Scientist: How does a nanobody hold a surface where greasy patches lie among charged and polar side chains? That is the problem at this site on small ribosomal subunit protein uS5 from Borreliella burgdorferi.

The target is: MVDVHAQRKQIEKLISLNRVTKVVKGGRRFSFAAFMVVGDGEGHVGWGFGKANDASDAIKKSLTSARKNLRFVPIRKGTLPHEVIGCFKKAKVLIKPATHGTGVIAGGPVRAVMEALGVHDILSKSLGSNNSMNVVKATFKAFDLVLNAEKVAEMRGKTLKTLWG

The starting nanobody is: EVQLVESGGGLVQPGGSLTLSCAASGSDFIIIRMAWYRQAPGKKRELVAGINLVEDINYMDSVKGRFTISRDNAKNSVYLQMNSLRAEDTAVYYCTATAVNLRRISTRDYWGQGTLVTVSS

Predicted starting complex, target first:
């Protein structure tokens, strides 16, 4: 799948789809909860959650939610700028930059996120719960820490310039 | 398993129009994205247009304004209306689908066999 003229990828990955049984008057009903990751393979990635009475509608809602929650994650030479650990509930995800040619060494949910993001070389390990939704959310917490560290460094540079200037 | 059946290819003169159709069949799946790719002789395969379940659409630059993609979710079908065809559009066009298997919660890509479009005087 090759884009000769810089066409953007459109990547959608279903991370989980759970059937939820409701007890209602007259018996049982099903609803569905869907969790999606989307991205462009060029630094924009997001997740979304949706619930509905059928699987297709739940997936639609999760896809719409994920597209509204896209965020930019800095990528340097196909990998992340530095090592981080992200946490969400009991999920804890270690993410380490890797050199060109290493590939994506990660469990399924993290691999899906990295593919959607456009990271080609990364090392990752789950250090806590392996719940797929919580692992993805922990991965996004790690991304926030990468972004925050770069933002803080920029602000500190401006502060030093102001003092001198 | 998802099976894709393409139709609508053929011979057309420059400036003409064609409509490609692709229907997905199978059980226990939801199609989240359908797309058309093309491959001309001696060239690499390229994405022409794609559309997802909520009708987010993307086109390659050279076909914008000439081609229109649409889908019918009830029929699990995608269509490519190709107008103002040029010789450079000559290629085998492949339908693709990204589908979720509802039993295993897996996402897989499926490809059709391709349909030939020839734009020639």
């Amino acid at each position: 799948m090759v884009d000769v003229h810089a066409q953007r990828k459109q990547i959608e990955k279903l991370i989980s789809l759970n059937r939820v049984t409701k007890v209602v008057k007259g018996g049982r009903r099903f609803s569905f909860a869907a969790f999606m990751v989307v991205g462009d393979g060029e630094g924009h990635v997001g997740w979304g959650f949706g619930k509905a009475n059928d699987a297709s509608d739940a997936i639609k809602k999760s896809l719409t939610s994920a597209r509204k929650n896209l965020r930019f994650v800095p990528i340097r030479k196909g990998t992340l700028p530095h090592e981080v650990i992200g946490c969400f509930k009991k999920a804890k995800v270690l993410i380490k930059p890797a050199t060109h040619g290493t590939g994506v060494i990660a469990g399924g949910p993290v691999r899906a996120v990295m593919e959607a993001l456009g990271v080609h070389d990364i090392l990752s390990k789950s250090l806590g719960s392996n719940n797929s939704m919580n692992v993805v959310k922990a991965t996004f917490k790690a991304f926030d820490l990468v972004l925050n560290a770069e933002k803080v460094a920029e602000m500190r540079g401006k502060t030093l310039k102001t003092l001198w200037g | 398993e998802v099976q894709l059946v393409e139709s609508g290819g053929g011979l057309v003169q420059p400036g003409g129009s064609l409509t490609l159709s692709c229907a997905a069949s199978g059980s226990d799946f939801i199609i989240i994205r359908m797309a058309w790719y093309r491959q001309a002789p001696g060239k690499k395969r390229e994405l022409v247009a794609g559309i997802n379940l909520v009708e987010d659409i993307n086109y390659m630059d050279s076909v914008k304004g000439r081609f229109t993609i649409s889908r019918d979710n009830a029929k699990n079908s995608v269509y490519l209306q190709m107008n103002s065809l040029r010789a450079e559009d000559t290629a085998v066009y492949y339908c693709t689908a990204t589908a979720v298997n509802l039993r295993r919660i897996s996402t897989r890509d499926y490809w059709g066999q391709g349909t030939l479009v020839t734009v020639s005087s």

Colleague: Every structure and binding effect here is a computational prediction, with nothing measured. Numbering runs sequentially along each chain, not by an antibody scheme.

At the start, binder I30, L53 and V54 cover a target helix bearing A55, S56, I59, K60 and L63. Binder V100 and I105 rest on target strand residues L14 and L17. Binder R33 and N52 engage target E12, binder N58 lies against target Q10, and binder D56 pairs with target R67. Each candidate is built on the parent, the best design so far.

Scientist: What do D56M and I57T do in CDR2?

Colleague: Predicted affinity holds about level, so the parent stays. Methionine gives up the salt bridge to target R67 but still lies against it, and reaches target V4 and Q10. Binder T57 only grazes the target. Added packing may offset the lost charge pair.

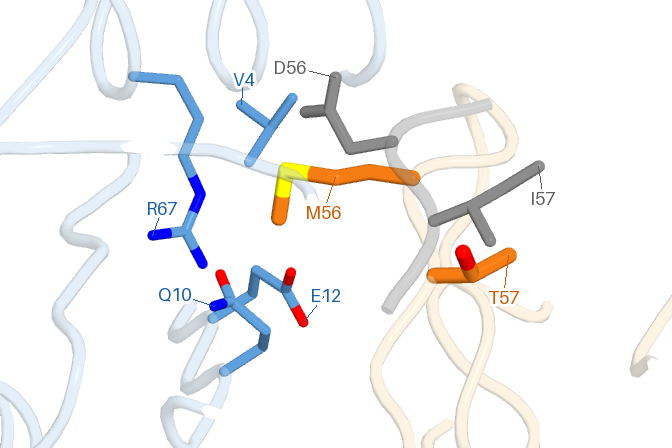
D56M and I57T near target V4, Q10 and R67, with old side chains gray, new ones orange and target residues blue. The close-ups each come from a single predicted structure, whose polar contacts are dashed; a bond that most other predictions lack is treated as absent in the text.

Scientist: And R33K, in CDR1?

Colleague: It scores alongside the parent and is not kept. Lysine preserves the salt bridge to target E12 and trades packing against target Q10 for a hydrogen bond to its backbone. Either positive side chain seems to serve.

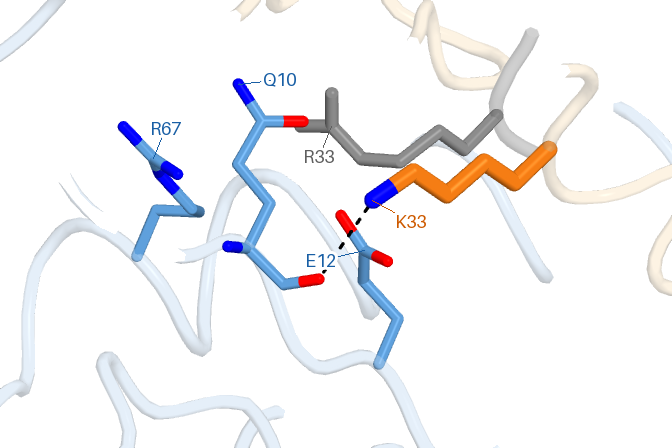
R33K with target Q10, E12 and R67.

Scientist: Suppose R33K comes with T98H and I105Q in CDR3.

Colleague: The predicted effect is neutral, and the parent stands. Histidine hydrogen-bonds to the backbone of target E12, where threonine has no steady partner. Glutamine replaces packing against target L17 with a bond to its backbone. Such bonds may only repay the cost of shedding water.

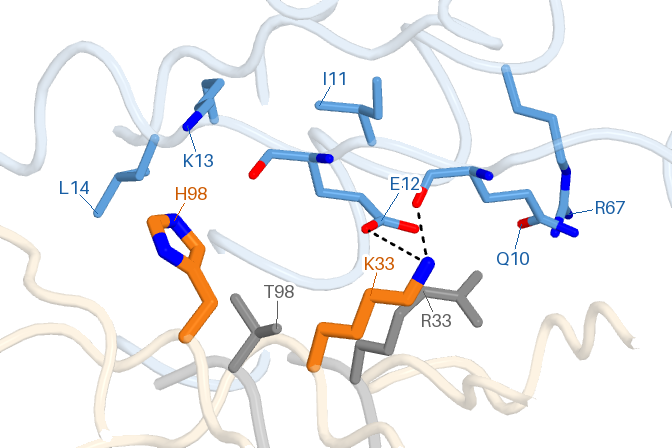
R33K and T98H beside target Q10, E12 and L14.

Scientist: What about N58I with I105V?

Colleague: Predicted affinity falls, so both are dropped. Binder I58 touches target R8 as well as Q10, and binder V105 meets target S16 as well as L17. However, binder I30 and L53 both leave target I59, and that hydrophobic loss may outweigh the gains.

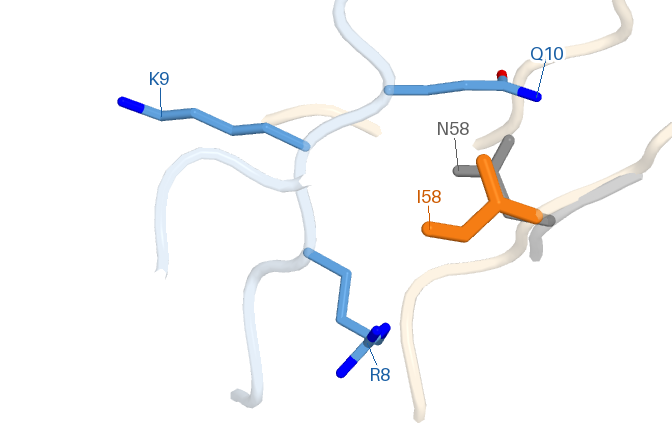
N58I with target R8, K9 and Q10.

Scientist: How do R33K, D56M and I57T fare together?

Colleague: About as well as the parent, which remains. The nanobody shifts, and binder K33, N52, T57 and N58 all hydrogen-bond to target Q10. The salt bridges to target E12 and R67 are gone, so this looks like an even trade.

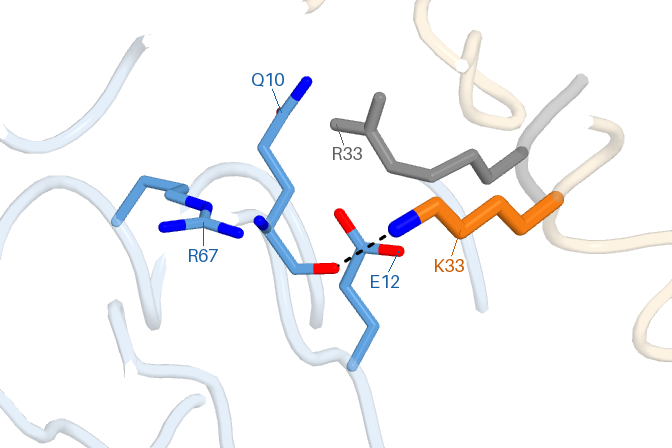
R33K near target Q10, E12 and R67.

Scientist: Take D56Y, N58Q and T107V.

Colleague: Expected binding hardly changes, and none is adopted. Tyrosine replaces aspartate's salt bridge with hydrogen bonds to target R8 and R67. Glutamine reaches the backbone of target R8, and valine sits more fully on target L14. Binder R33 loses its salt bridge to target E12, perhaps cancelling those additions.

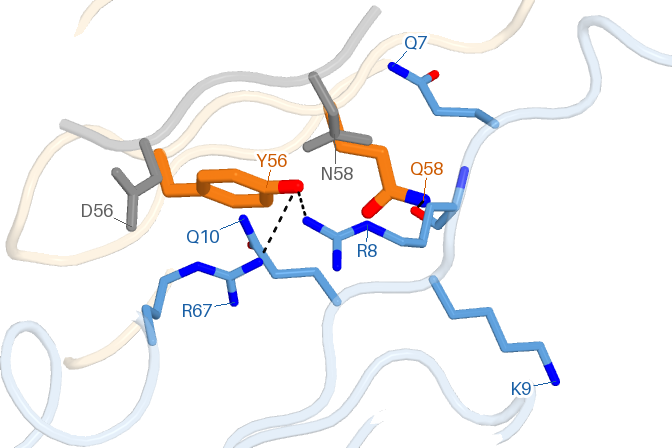
N58Q and D56Y with target Q7, R8, Q10 and R67.

Scientist: What happens with N52Y and N58H?

Colleague: That candidate scores far below the parent and is discarded. Tyrosine loses asparagine's hydrogen bond to target E12 and lies against Q10 and R67 instead, while histidine turns from target Q10 to A6 and Q7. Binder L53 moves from target I59 to L63. The bulky ring may displace CDR2, though either edit could be responsible.

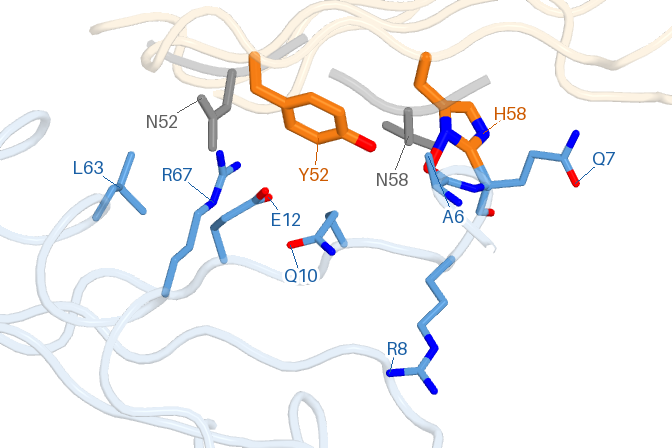
N58H and N52Y with target A6, Q7, Q10, E12 and R67.

Scientist: And two tyrosines, L53Y and I105Y?

Colleague: This is expected to be a weaker binder, so the parent stays. Binder Y105 still meets target L17, but binder Y53 touches target S56 in place of I59. The pose moves, also separating binder I30 from target I59 and breaking the salt bridge to target E12. Leucine may fit the helix better than a broad ring.

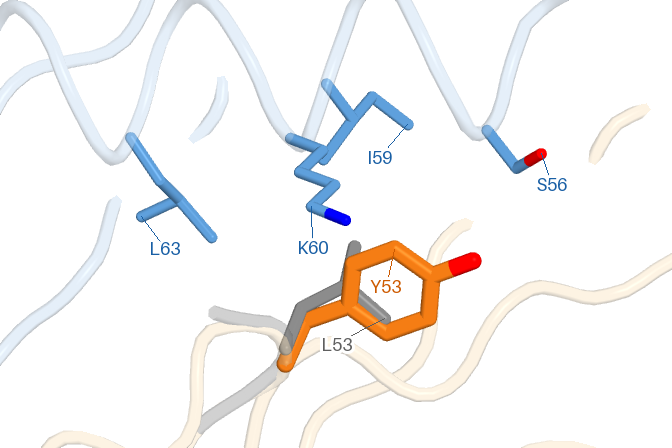
L53Y against target S56, I59, K60 and L63.

Scientist: What of R33K, V54A and D56M?

Colleague: Predicted affinity rises, and this becomes the parent. Lysine keeps the salt bridge to target E12. Alanine releases target K60 but retains L63, while binder M56 trades its charge pair for packing across target L63 and R67 and a backbone hydrogen bond to Q10. A smaller neighbour may let methionine settle in, but no candidate tests V54A alone.

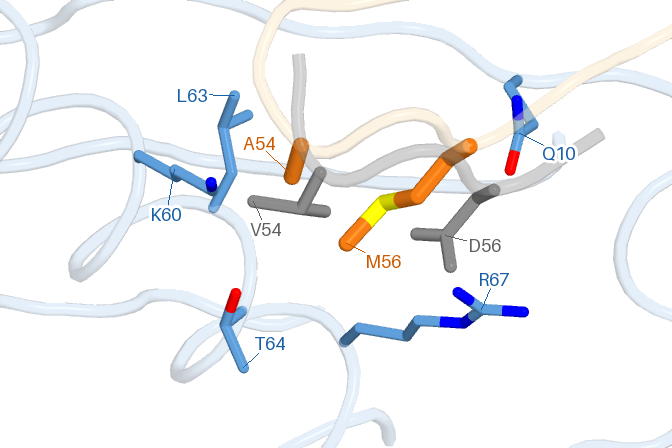
D56M and V54A with target Q10, K60, L63 and R67.

Scientist: On that parent, what does I105Q do?

Colleague: It makes no appreciable predicted difference and is left out. Hydrophobic contact with target L17 gives way to a hydrogen bond with its backbone, apparently of similar worth.

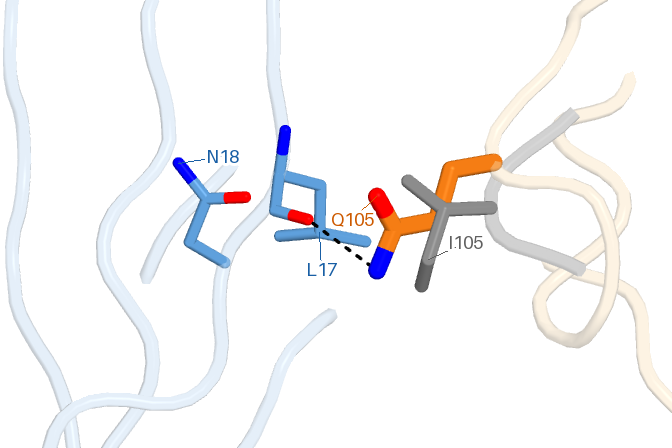
I105Q beside target L17 and N18.

Scientist: And I57T alone?

Colleague: The predicted effect is slightly positive, and it is carried forward. Both side chains only brush the target. Nearby, binder M56 gains target T64, and binder N58 bonds to the backbone of target R8, so any benefit may be indirect.

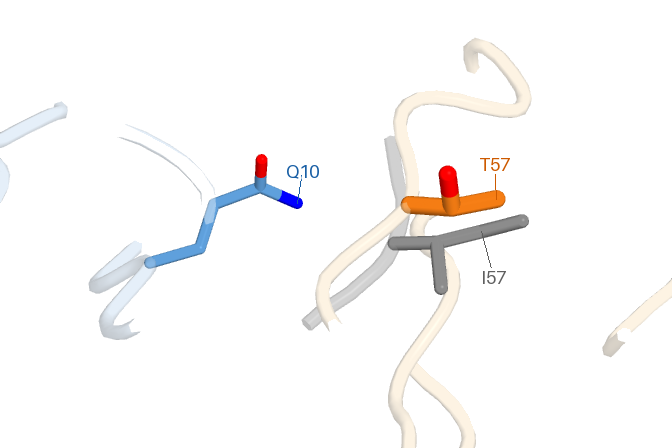
I57T near target Q10.

Scientist: How about L53M with M56V?

Colleague: Predicted affinity falls sharply, and neither is kept. Binder M53 retains leucine's partners, but valine loses target Q10, T64 and R67 and touches Q7 instead. The nanobody repositions, and binder K33 and N52 lose their bonds to target E12. Short, branched valine is the likelier cause, though that is an inference.

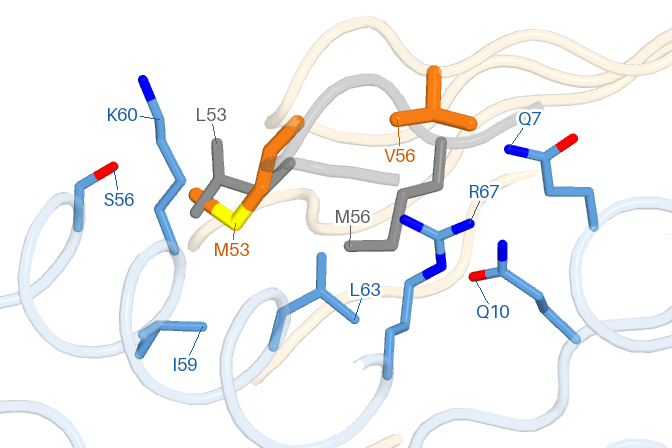
L53M and M56V with target Q7, Q10, I59, K60 and R67.

Scientist: What does I105Q do with binder T57 in place?

Colleague: It scores level with the parent, so isoleucine stays. Glutamine both touches target L17 and bonds to its backbone. The contacts to target T64 and R8 gained with I57T disappear without evident cost, which weakens them as an explanation for that edit.

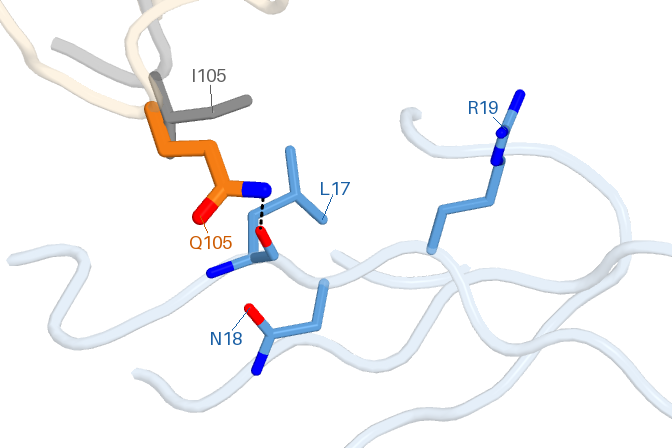
I105Q with target L17, N18 and R19.

Scientist: What follows from N52G?

Colleague: A strongly negative predicted effect, so asparagine stays. Glycine has no side chain to bond with target E12 or rest on L63. The pose changes, and binder I30 and L53 come off target I59. This single edit suggests that asparagine positions the loops against the helix.

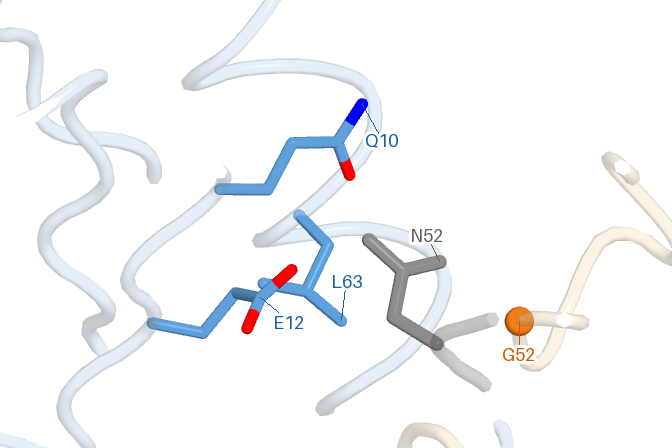
N52G with target Q10, E12 and L63.

Scientist: And E55D with T98H?

Colleague: The pair scores above the parent and replaces it. Neither acid at binder position 55 has a steady target contact, and histidine adds only a glancing touch on target E12. The contacts do not explain the gain or say which edit supplies it.

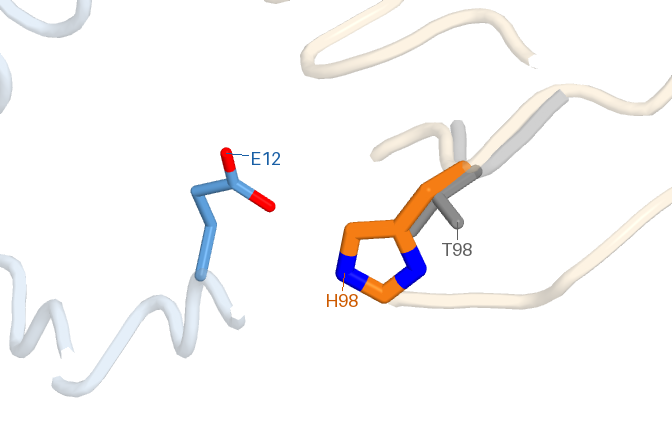
T98H near target E12.

Scientist: What about the reversions K33R and T57I?

Colleague: Predicted affinity is essentially unchanged, so lysine and threonine remain. Arginine makes the same salt bridge to target E12 and the same bond to the Q10 backbone. Isoleucine loses only threonine's faint touch on target Q10.

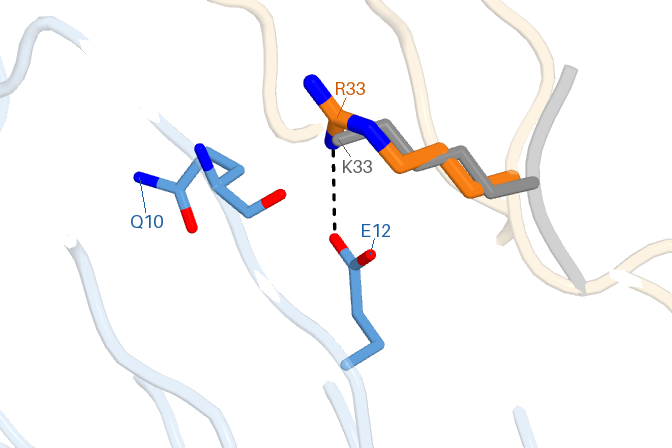
K33R with target Q10 and E12.

Scientist: How do L53Q, T57S and N58E fare?

Colleague: This is expected to be a much weaker binder and is set aside. The prediction cannot place it reliably, so there are no new contacts to read. Putting a polar amide where leucine covers target I59 may be costly, but the other edits could contribute.

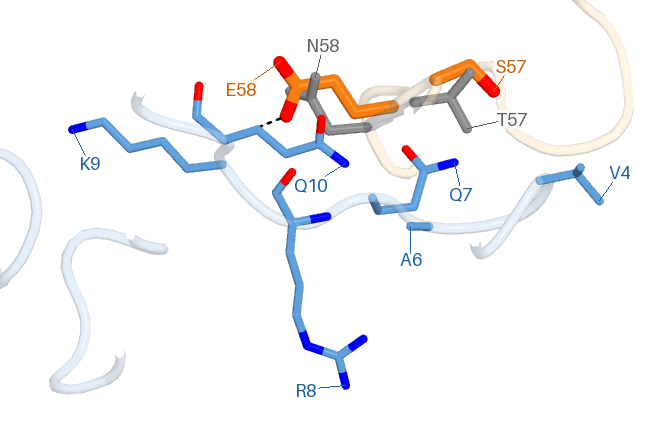
N58E and T57S with target Q7, R8, K9 and Q10.

Scientist: Which design comes out best overall?

Colleague: The one carrying R33K, V54A, E55D, D56M, I57T and T98H. It scores far above the start, with a confidently predicted interface.

Its sequence is: EVQLVESGGGLVQPGGSLTLSCAASGSDFIIIKMAWYRQAPGKKRELVAGINLADMTNYMDSVKGRFTISRDNAKNSVYLQMNSLRAEDTAVYYCTAHAVNLRRISTRDYWGQGTLVTVSS

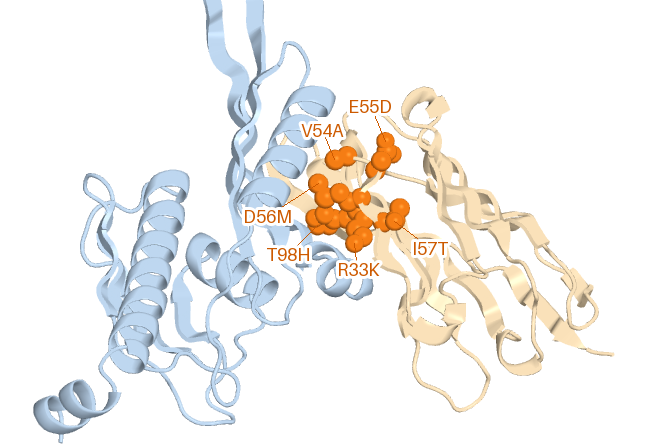
The final complex, with the target pale blue, the binder pale orange and side chains that differ from the start as orange spheres.

Scientist: So what does this target want from a binder?

Colleague: The predictions favor aliphatic side chains at binder positions 30 and 53 over target I59, and a compact asparagine at 52 with lysine or arginine at 33 facing target E12. They favor small alanine at binder 54 together with long, flexible methionine at 56, covering target L63 and R67. Binder N58 lies against target Q10, and framework D61 pairs with target R8. On the strand, binder V100 and T107 cover target L14, while binder position 105 accepts isoleucine or glutamine at target L17. Binder D55 and H98 are favored as a pair, for unclear reasons.

The clearest thing to avoid is glycine at binder 52. Combined edits also argue against tyrosine there, tyrosine or glutamine at 53, and valine at 56. Extra contacts elsewhere do not rescue predicted affinity in candidates that lose their hold on target I59.